The starting design is a helical minibinder of 94 residues that rests its first two helices against a thioredoxin from an Ignavibacteria bacterium.

Target sequence: MNRLLIYFSLMMALVFSSCQNKAQNMDGQAQVSEFKLKPNLEIIQFHSEHRCQTCMDIEAMTKEAILPYRGIPFRLINVDDSNNKTISYEFRTAGTSLFIYDPVQGKKLDLTDFAFMNASDKEKFIKGLQKEIDNF

Starting design: DLIHFREIIIQYIRRVRRIRRRRREVRRELREIGREGREEREELRRELQLLRRVAQHIYQQLQRILRIVQQEGGSPSLIRLVLFAMRMAKALLA

Computed backbone of the complex, before any changes:
């Protein structure tokens, strides 16, 4: 376990400074840092009905990348489902794509090209996505 | 149900433009490095390869969009727009 992961988690907790001293037990959990989070942040991956290996790899690496941030919802949205036409239009996507989204402010960061560029390099994918989450 | 596809295709064109711009920058950097910095050259060449792969994924998604537009009776202008986007992406695969 790296001091960098612990340091990163503690830095975010210090910013909010409200519950980190837990007495609350963080034992055996990934450092769930709801205090590291902008409170309304979501990660959204869109996909088509047919999913290629790259699309599935992006999902797996995204789920792993957000483990230290257990309060971040991950949404997986099939663009070919007629119930998802409105949200797919809002994000201007008709296929595999990845976003960080704040629904309160309406802020979207399109990470689709980042995801494809790094889909075969798990370490770069995870570190890069975490950097974008932290800077969002 | 093609109401919003023009705006979606325009967003794909914007992605292709960003990839084209980055490719130009990497090619310029490769020329400037010359024979020095073997590791830097290899990293830049690897980035060109990754950019090509992203353009390939965009092209494949545009092919799927074209099929949807054709199947749903898209206008000739909408078909021309997706074909334009596909040509732009395909140019990055050369």

Every structure here is computed, and every verdict on binding comes from a prediction of the interface, not a measurement.

The binder's first helix lies along target Tyr89, Arg92 and Thr93 and forms a salt bridge to target Asp113. Its second helix covers the hydrophobic target pair Phe116 and Met117, then follows the target loop from Ala94 to Thr96 and reaches target Asp80. Below, residues belong to the binder unless marked as the target's. Each mutant is built from and compared with the reference, the best design so far.

## Mutant 1: Q11Y

Gln11, in the first helix, packs against target Arg92. Replacing it with tyrosine is predicted to be harmful. Tyr11 keeps that packing and adds a hydrogen bond to target Asp110, so the contacts do not explain the setback. Gln11 stays.

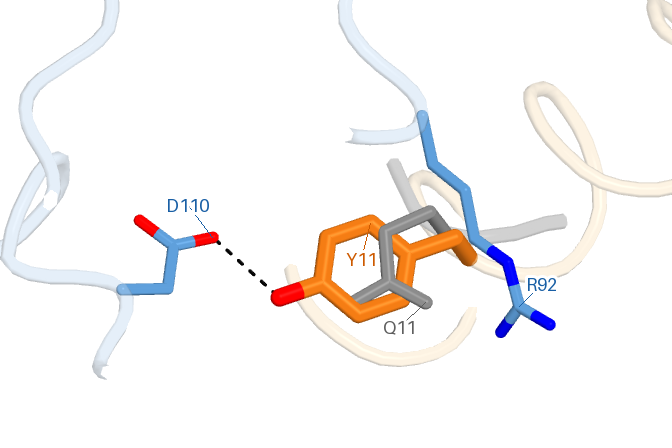
Q11Y beside target Arg92 and Asp110, with the old side chain gray, the new one orange and target residues blue. Only one of the repeated predictions is pictured each time, with dashes for its possible hydrogen bonds; only those that persist from model to model count as bonds in the text.

## Mutant 2: E7R+H57Y

Glu7, in the first helix, hydrogen-bonds to target Tyr89 and lies against it and target Arg92; His57, in the second, touches target Thr54 and Phe116. By the model, this mutant is far less likely to bind, and it is dropped. It has no reliable placement on the target. Repulsion between Arg7 and target Arg92, or crowding by Tyr57, could be responsible.

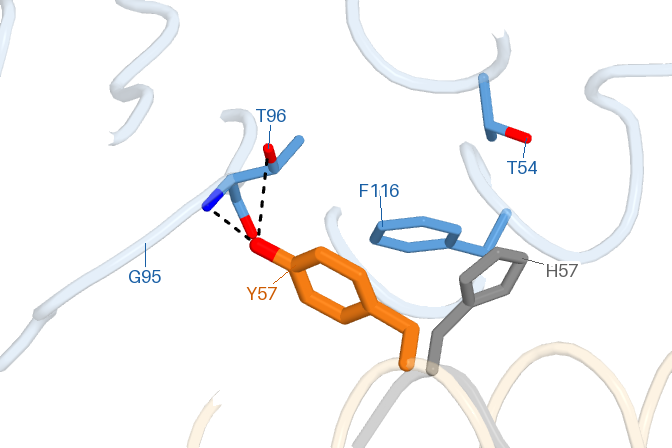
H57Y with target Thr54, Gly95, Thr96 and Phe116.

## Mutant 3: I8L+E47D

Ile8, in the first helix, rests on target Arg92 and Thr93, while Glu47, in the second, grazes target Met117. The pair is predicted to be very harmful, so the starting design remains the reference. The model cannot dock this mutant with confidence, leaving no contacts to explain why two conservative substitutions cost so much.

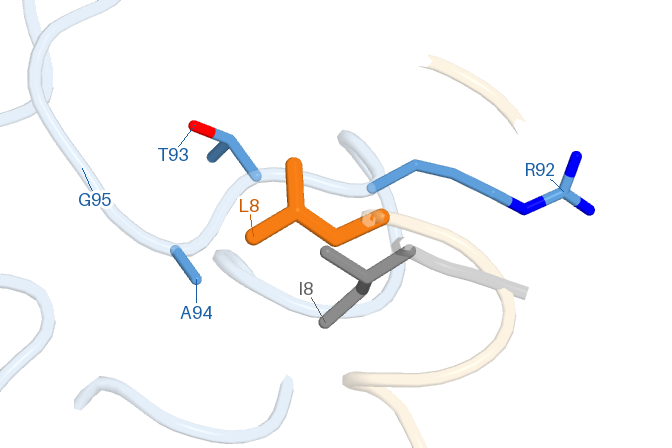
I8L laid onto the earlier design's pose, near target Arg92, Thr93, Ala94 and Gly95.

## Mutant 4: L50G+L51W

Leu50 and Leu51, neighbours in the second helix, both press against target Met117. The modelled interface improves, and this mutant becomes the reference.

Trp51 still packs against the methionine, Gly50 hardly reaches it, and the binder shifts. Arg53 now hydrogen-bonds to the backbone of target Phe116 and Met117, and His57 meets target Thr96. In exchange, Arg15 leaves target Thr112 and Gln61 loses its bond to the target Thr96 backbone. Removing bulk at position 50 may let Arg53 approach, though the two substitutions are not tested separately.

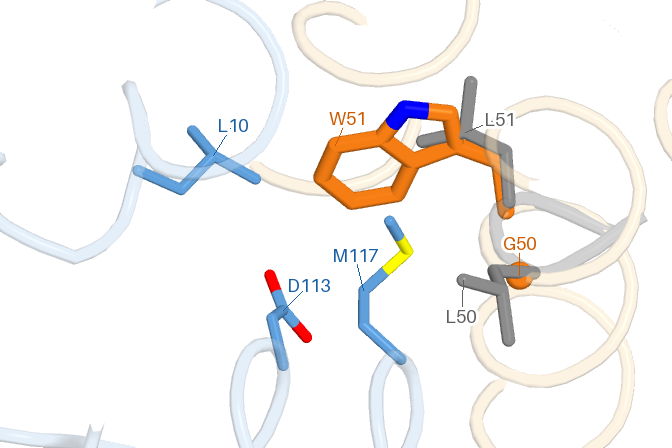
L50G+L51W with target Leu10, Asp113 and Met117, the old binder laid onto the new pose.

## Mutant 5: E40R+G50A

Both sites lie in the second helix, where Glu40 has no lasting target contact and Gly50 skims target Met117. The mutant is expected to be a weaker binder and is set aside. Ala50 packs against the methionine, but Arg53 loses its bond to the target Phe116 backbone. Even a methyl group may obstruct the approach, although Arg40, also out of contact, could matter through its reversed charge.

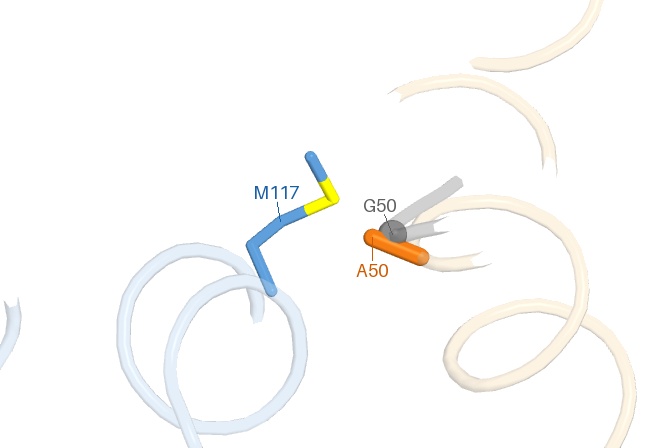
G50A beside target Met117.

## Mutant 6: R53M+H57D

Arg53 bonds to the backbone of target Phe116 and Met117. One turn along the second helix, His57 touches target Thr96 and Phe116 and bonds to the former's backbone. The modelled interface deteriorates sharply, and the reference stands.

Met53 only brushes target Phe116, while Asp57 packs there without the bond to target Thr96. Elsewhere, Glu7 gains contact with target Tyr89, Gln61 bonds to target Thr96, and Ile8 leaves target Thr93. Neither new side chain normally donates hydrogen bonds, a plausible handicap opposite backbone carbonyls.

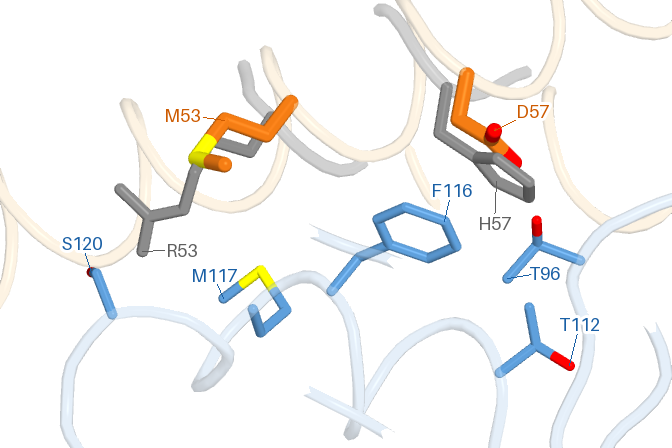
R53M+H57D with target Thr96, Thr112, Phe116, Met117 and Ser120.

## Mutant 7: I8Q+L44D

Ile8 sits against target Arg92 and Thr93; Leu44, in the second helix, has no steady partner on the target. A much weaker binder is expected, and neither substitution is kept. Gln8 touches only target Arg92, and Glu7 loses its salt bridge to that arginine. Asp44 stays out of contact. Making two hydrophobic positions polar may disturb the binder's own packing as well as its interface.

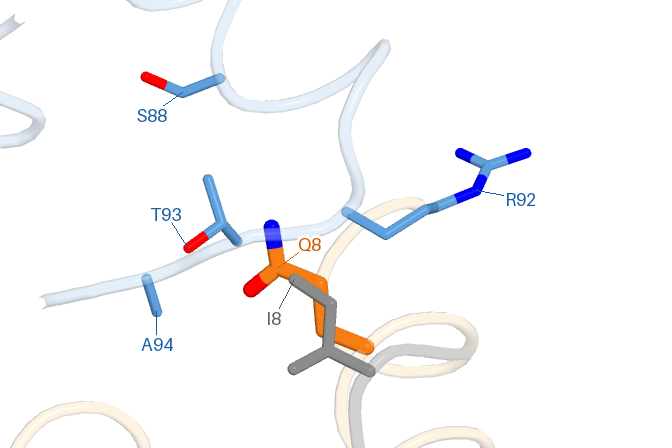
I8Q near target Ser88, Arg92, Thr93 and Ala94.

## Mutant 8: H57N

His57 lies against target Thr96 and Phe116, hydrogen-bonding to the threonine's backbone. Asparagine is predicted to be helpful here and joins the reference.

Asn57 retains the backbone bond and the contact with target Phe116. Asp1 gains a salt bridge to target Lys85, Phe5 meets target Tyr89 and Arg53 settles against target Phe116, while Ile8 loses target Thr93. The smaller amide probably preserves the polar interaction while letting the surrounding helices seat better.

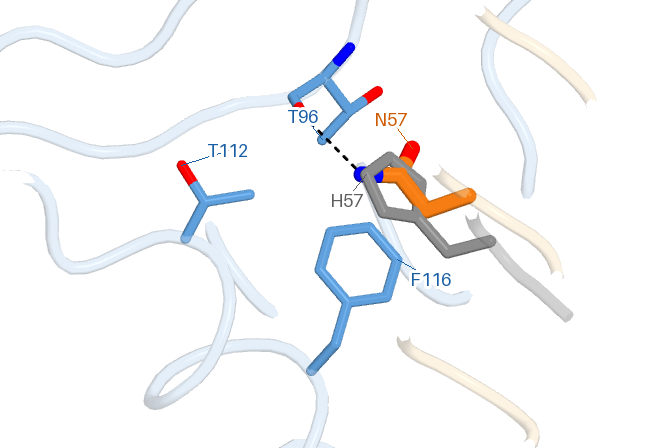
H57N with target Thr96, Thr112 and Phe116.

## Mutant 9: E7Y+W51L

Glu7 forms a salt bridge with target Arg92, and Trp51 covers target Asp113 and Met117. Together the substitutions are predicted to be harmless, with no clear gain, so the reference is unchanged. Tyr7 packs against target Arg92 and Leu51 against target Met117. Arg53 adds a bond to target Ser120, while the recent Asp1 and Phe5 contacts disappear. Neither Glu7's charge nor the large indole seems essential, though opposing effects could cancel.

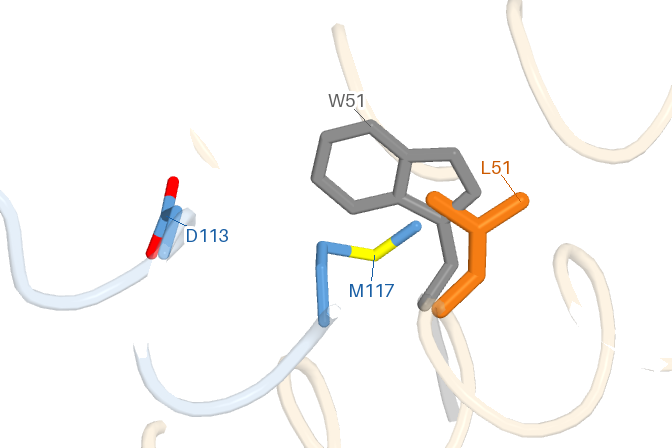
W51L beside target Asp113 and Met117.

## Mutant 10: W51L+Q61S

Trp51 touches target Asp113 and Met117. Gln61, farther along the second helix, bonds to the backbone of target Ala94, Gly95 and Thr96 and packs against the first two. This mutant is more likely to bind, by the model, and both substitutions are carried forward.

Leu51 keeps target Met117, and Ser61 simply rests on target Ala94, without the glutamine's bonds. However, Tyr12 now bonds to the target Ala94 backbone, and Arg53 to target Ser120. Since W51L also appears in the neutral mutant 9, a smaller residue facing the loop may be what helps, but Q61S is never tested alone.

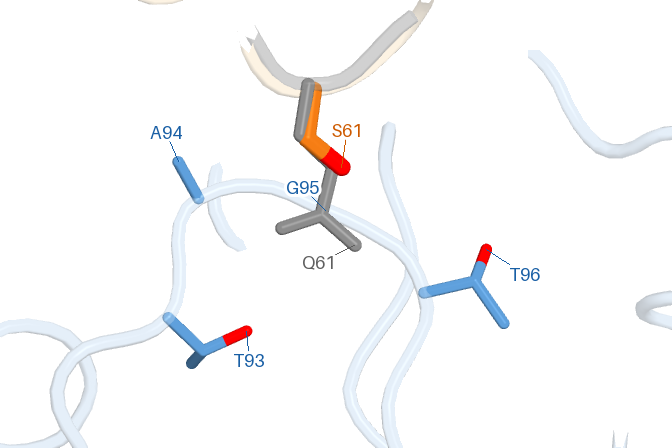
Q61S with target Thr93, Ala94, Gly95 and Thr96.

## Mutant 11: R15N+R53V

Arg15, in the first helix, pairs with target Asp113. Arg53 lies on target Phe116 and bonds to target Ser120 and the backbone of target Phe116 and Met117. Replacing both is predicted to be severely harmful, and the arginines stay.

The binder shifts, with Asn15 touching target Gly95 and bonding to the target Thr96 backbone. Val53 makes no lasting contact, Glu7 parts from target Arg92, and Val54 from target Phe116. The shorter, neutral side chains probably lack the reach and charge to hold the earlier arrangement.

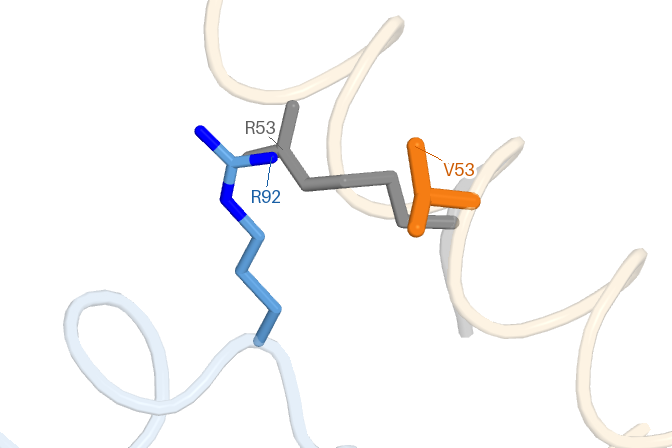
R53V with target Arg92, the old binder laid onto the new pose.

## Mutant 12: R45E

Arg45, in the second helix, makes no persistent contact with the target. The modelled interface is essentially unchanged, and the reference is retained. Glu45 finds no partner either, which probably explains why a full charge reversal is tolerated.

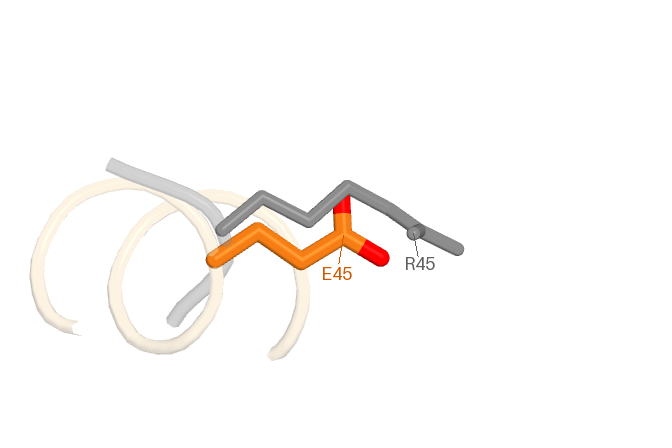
R45E, with no target residue close enough to be drawn.

## Mutant 13: H4Q+I10R

In the first helix, His4 leans on target Tyr89, while Ile10 has no regular target contact. By the model, the mutant is about as likely to bind as the reference, which stays. Gln4 maintains the tyrosine contact and Arg10 adds none, suggesting that position 4 can pack adequately without a ring.

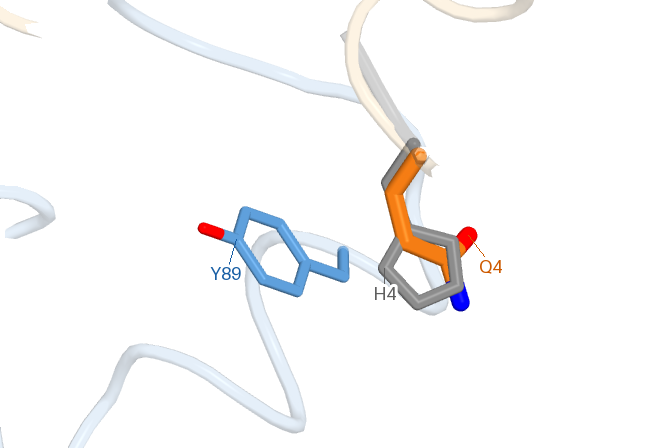
H4Q beside target Tyr89.

## Mutant 14: H4Q+R35G

Here the substitution at His4, next to target Tyr89, accompanies one at Arg35, a loop residue without a steady target contact. The combination is predicted to be harmless but is not adopted. Gln4 again touches the tyrosine and Gly35 remains unengaged, supporting the inference that histidine and glutamine serve similarly at position 4.

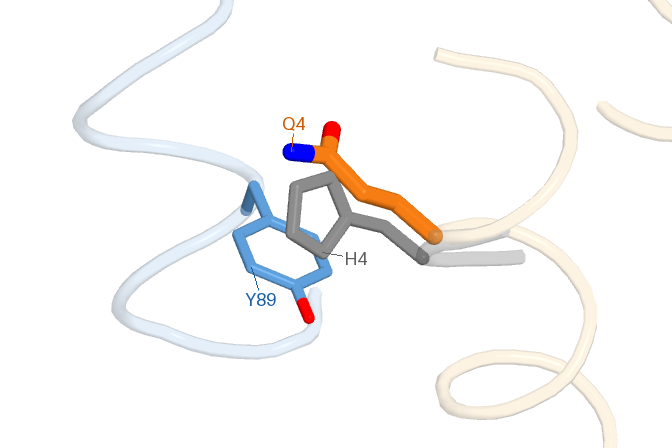
H4Q in this mutant, with target Tyr89.

## Mutant 15: G50I+R53T

Gly50 lightly touches target Phe116 and Met117, where Arg53 bonds to the backbone while also reaching target Ser120. The modelled interface deteriorates greatly, and the mutant is discarded.

Ile50 packs against target Met117 and Thr53 against target Phe116, but the arginine's hydrogen bonds are gone. Val54 loses target Asp113 and Met117, and Asn57 switches from the backbone of target Thr96 to its side chain. A new salt bridge joins Glu72 to target Lys85. Added bulk at 50 and lost reach at 53 may both unseat the helix.

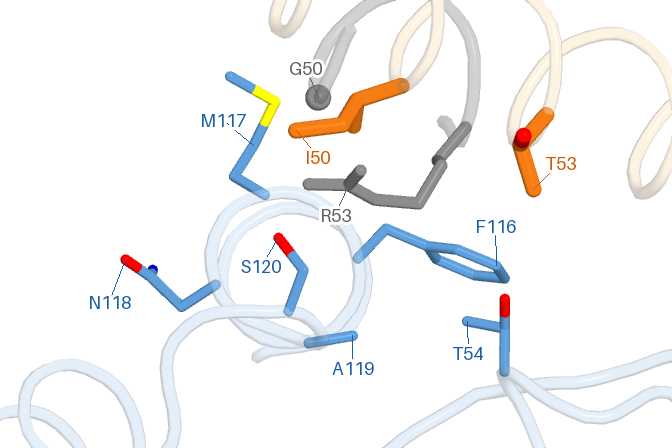
G50I+R53T with target Thr54 and target Phe116 through Ser120.

## Mutant 16: D1Y+G50I

Asp1, at the binder's amino terminus, pairs with target Lys85, and Gly50 just reaches target Phe116 and Met117. This mutant is expected to be a far weaker binder, so the reference holds.

Tyr1 lies against target Lys85 and Tyr89, and Ile50 against target Met117. Although Arg53 is still present, it loses its backbone bonds and its packing with target Phe116. As in mutant 5, a side chain at 50 appears to hold the arginine off, though the missing terminal salt bridge may contribute.

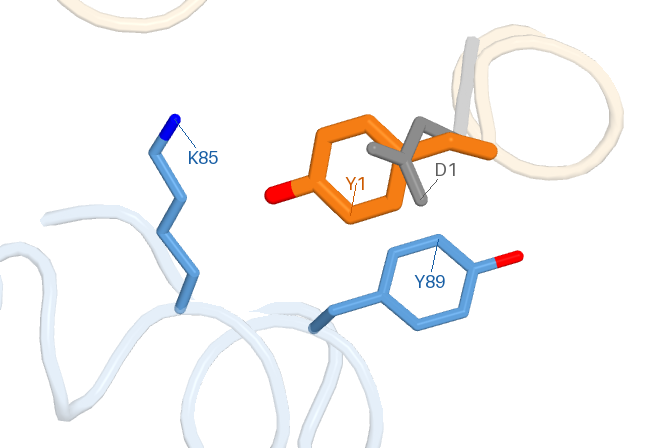
D1Y with target Lys85 and Tyr89, the old binder laid onto the new pose.

## Mutant 17: E43Q+N57L

In the second helix, Glu43 has no stable target contact, whereas Asn57 bonds to the target Thr96 backbone and touches target Phe116. The model makes binding much less likely, and neither substitution is kept. Gln43 remains out of contact, and Leu57 packs against both target residues without the hydrogen bond. Glu7 loses its packing with target Arg92, Tyr12 its bond to target Ala94, and Arg53 its packing with target Phe116. The likelier cause is leucine, which resembles asparagine in size but lacks its polar tip.

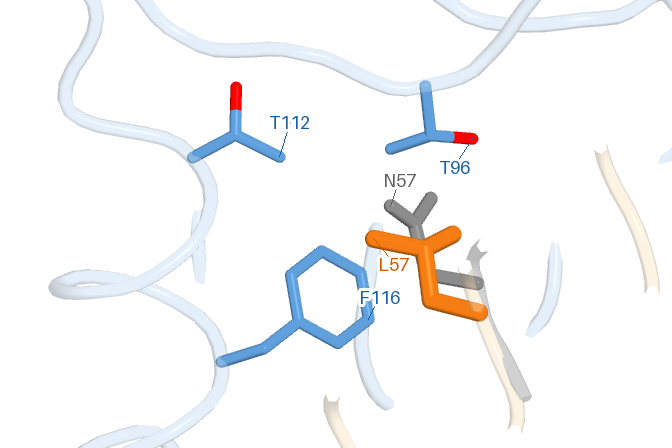
N57L with target Thr96, Thr112 and Phe116.

## What the target wants

The best design is mutant 10, which carries L50G+H57N+Q61S relative to the start, position 51 having returned to leucine. It is expected to be a much stronger binder than the starting design, and its interface is predicted with confidence.

Final design: DLIHFREIIIQYIRRVRRIRRRRREVRRELREIGREGREEREELRRELQGLRRVAQNIYQSLQRILRIVQQEGGSPSLIRLVLFAMRMAKALLA

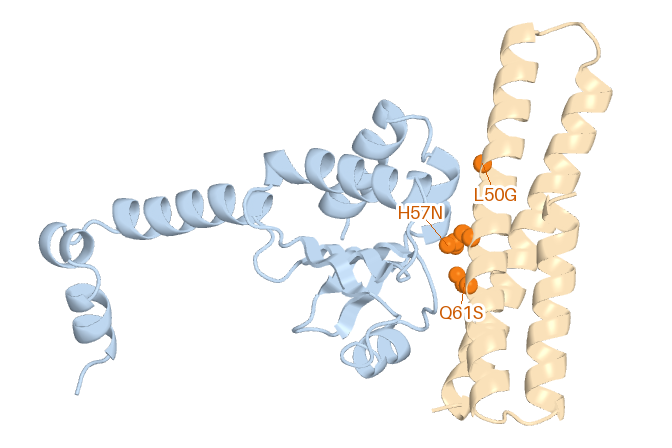
The final complex, with the target pale blue, the binder pale orange and side chains that differ from the start as orange spheres.

The predictions favor a second helix that fits closely against target Phe116 and Met117 and hydrogen-bonds to exposed target backbone. Arg53 supplies a long donor for that stretch and target Ser120, while glycine at 50 appears to give it room. Leu51 and Val54 provide hydrophobic packing, with tryptophan also accommodated at 51. Facing the target loop from Ala94 to Thr96, the favored residues are a compact, neutral amide at 57 and, less certainly, a small serine at 61. Tyr12, Arg64 and Ile65 also engage that loop.

Around this core, the favored design pairs Asp1 with target Lys85, Glu7 with target Arg92, Arg15 and Arg18 with target Asp113, and Arg64 with target Asp80, though no salt bridge is tested alone. Ile8 and Gln11 are best retained against target Arg92, while positions 4, 10, 35 and 45 tolerate the substitutions tried.

The predictions argue against tyrosine at 11 and, on evidence from paired substitutions, against adding bulk at 50, replacing Arg53, or putting tyrosine, aspartate or leucine at 57. Above all, they disfavor extra packing that comes at the cost of the backbone hydrogen bonds made by positions 53 and 57.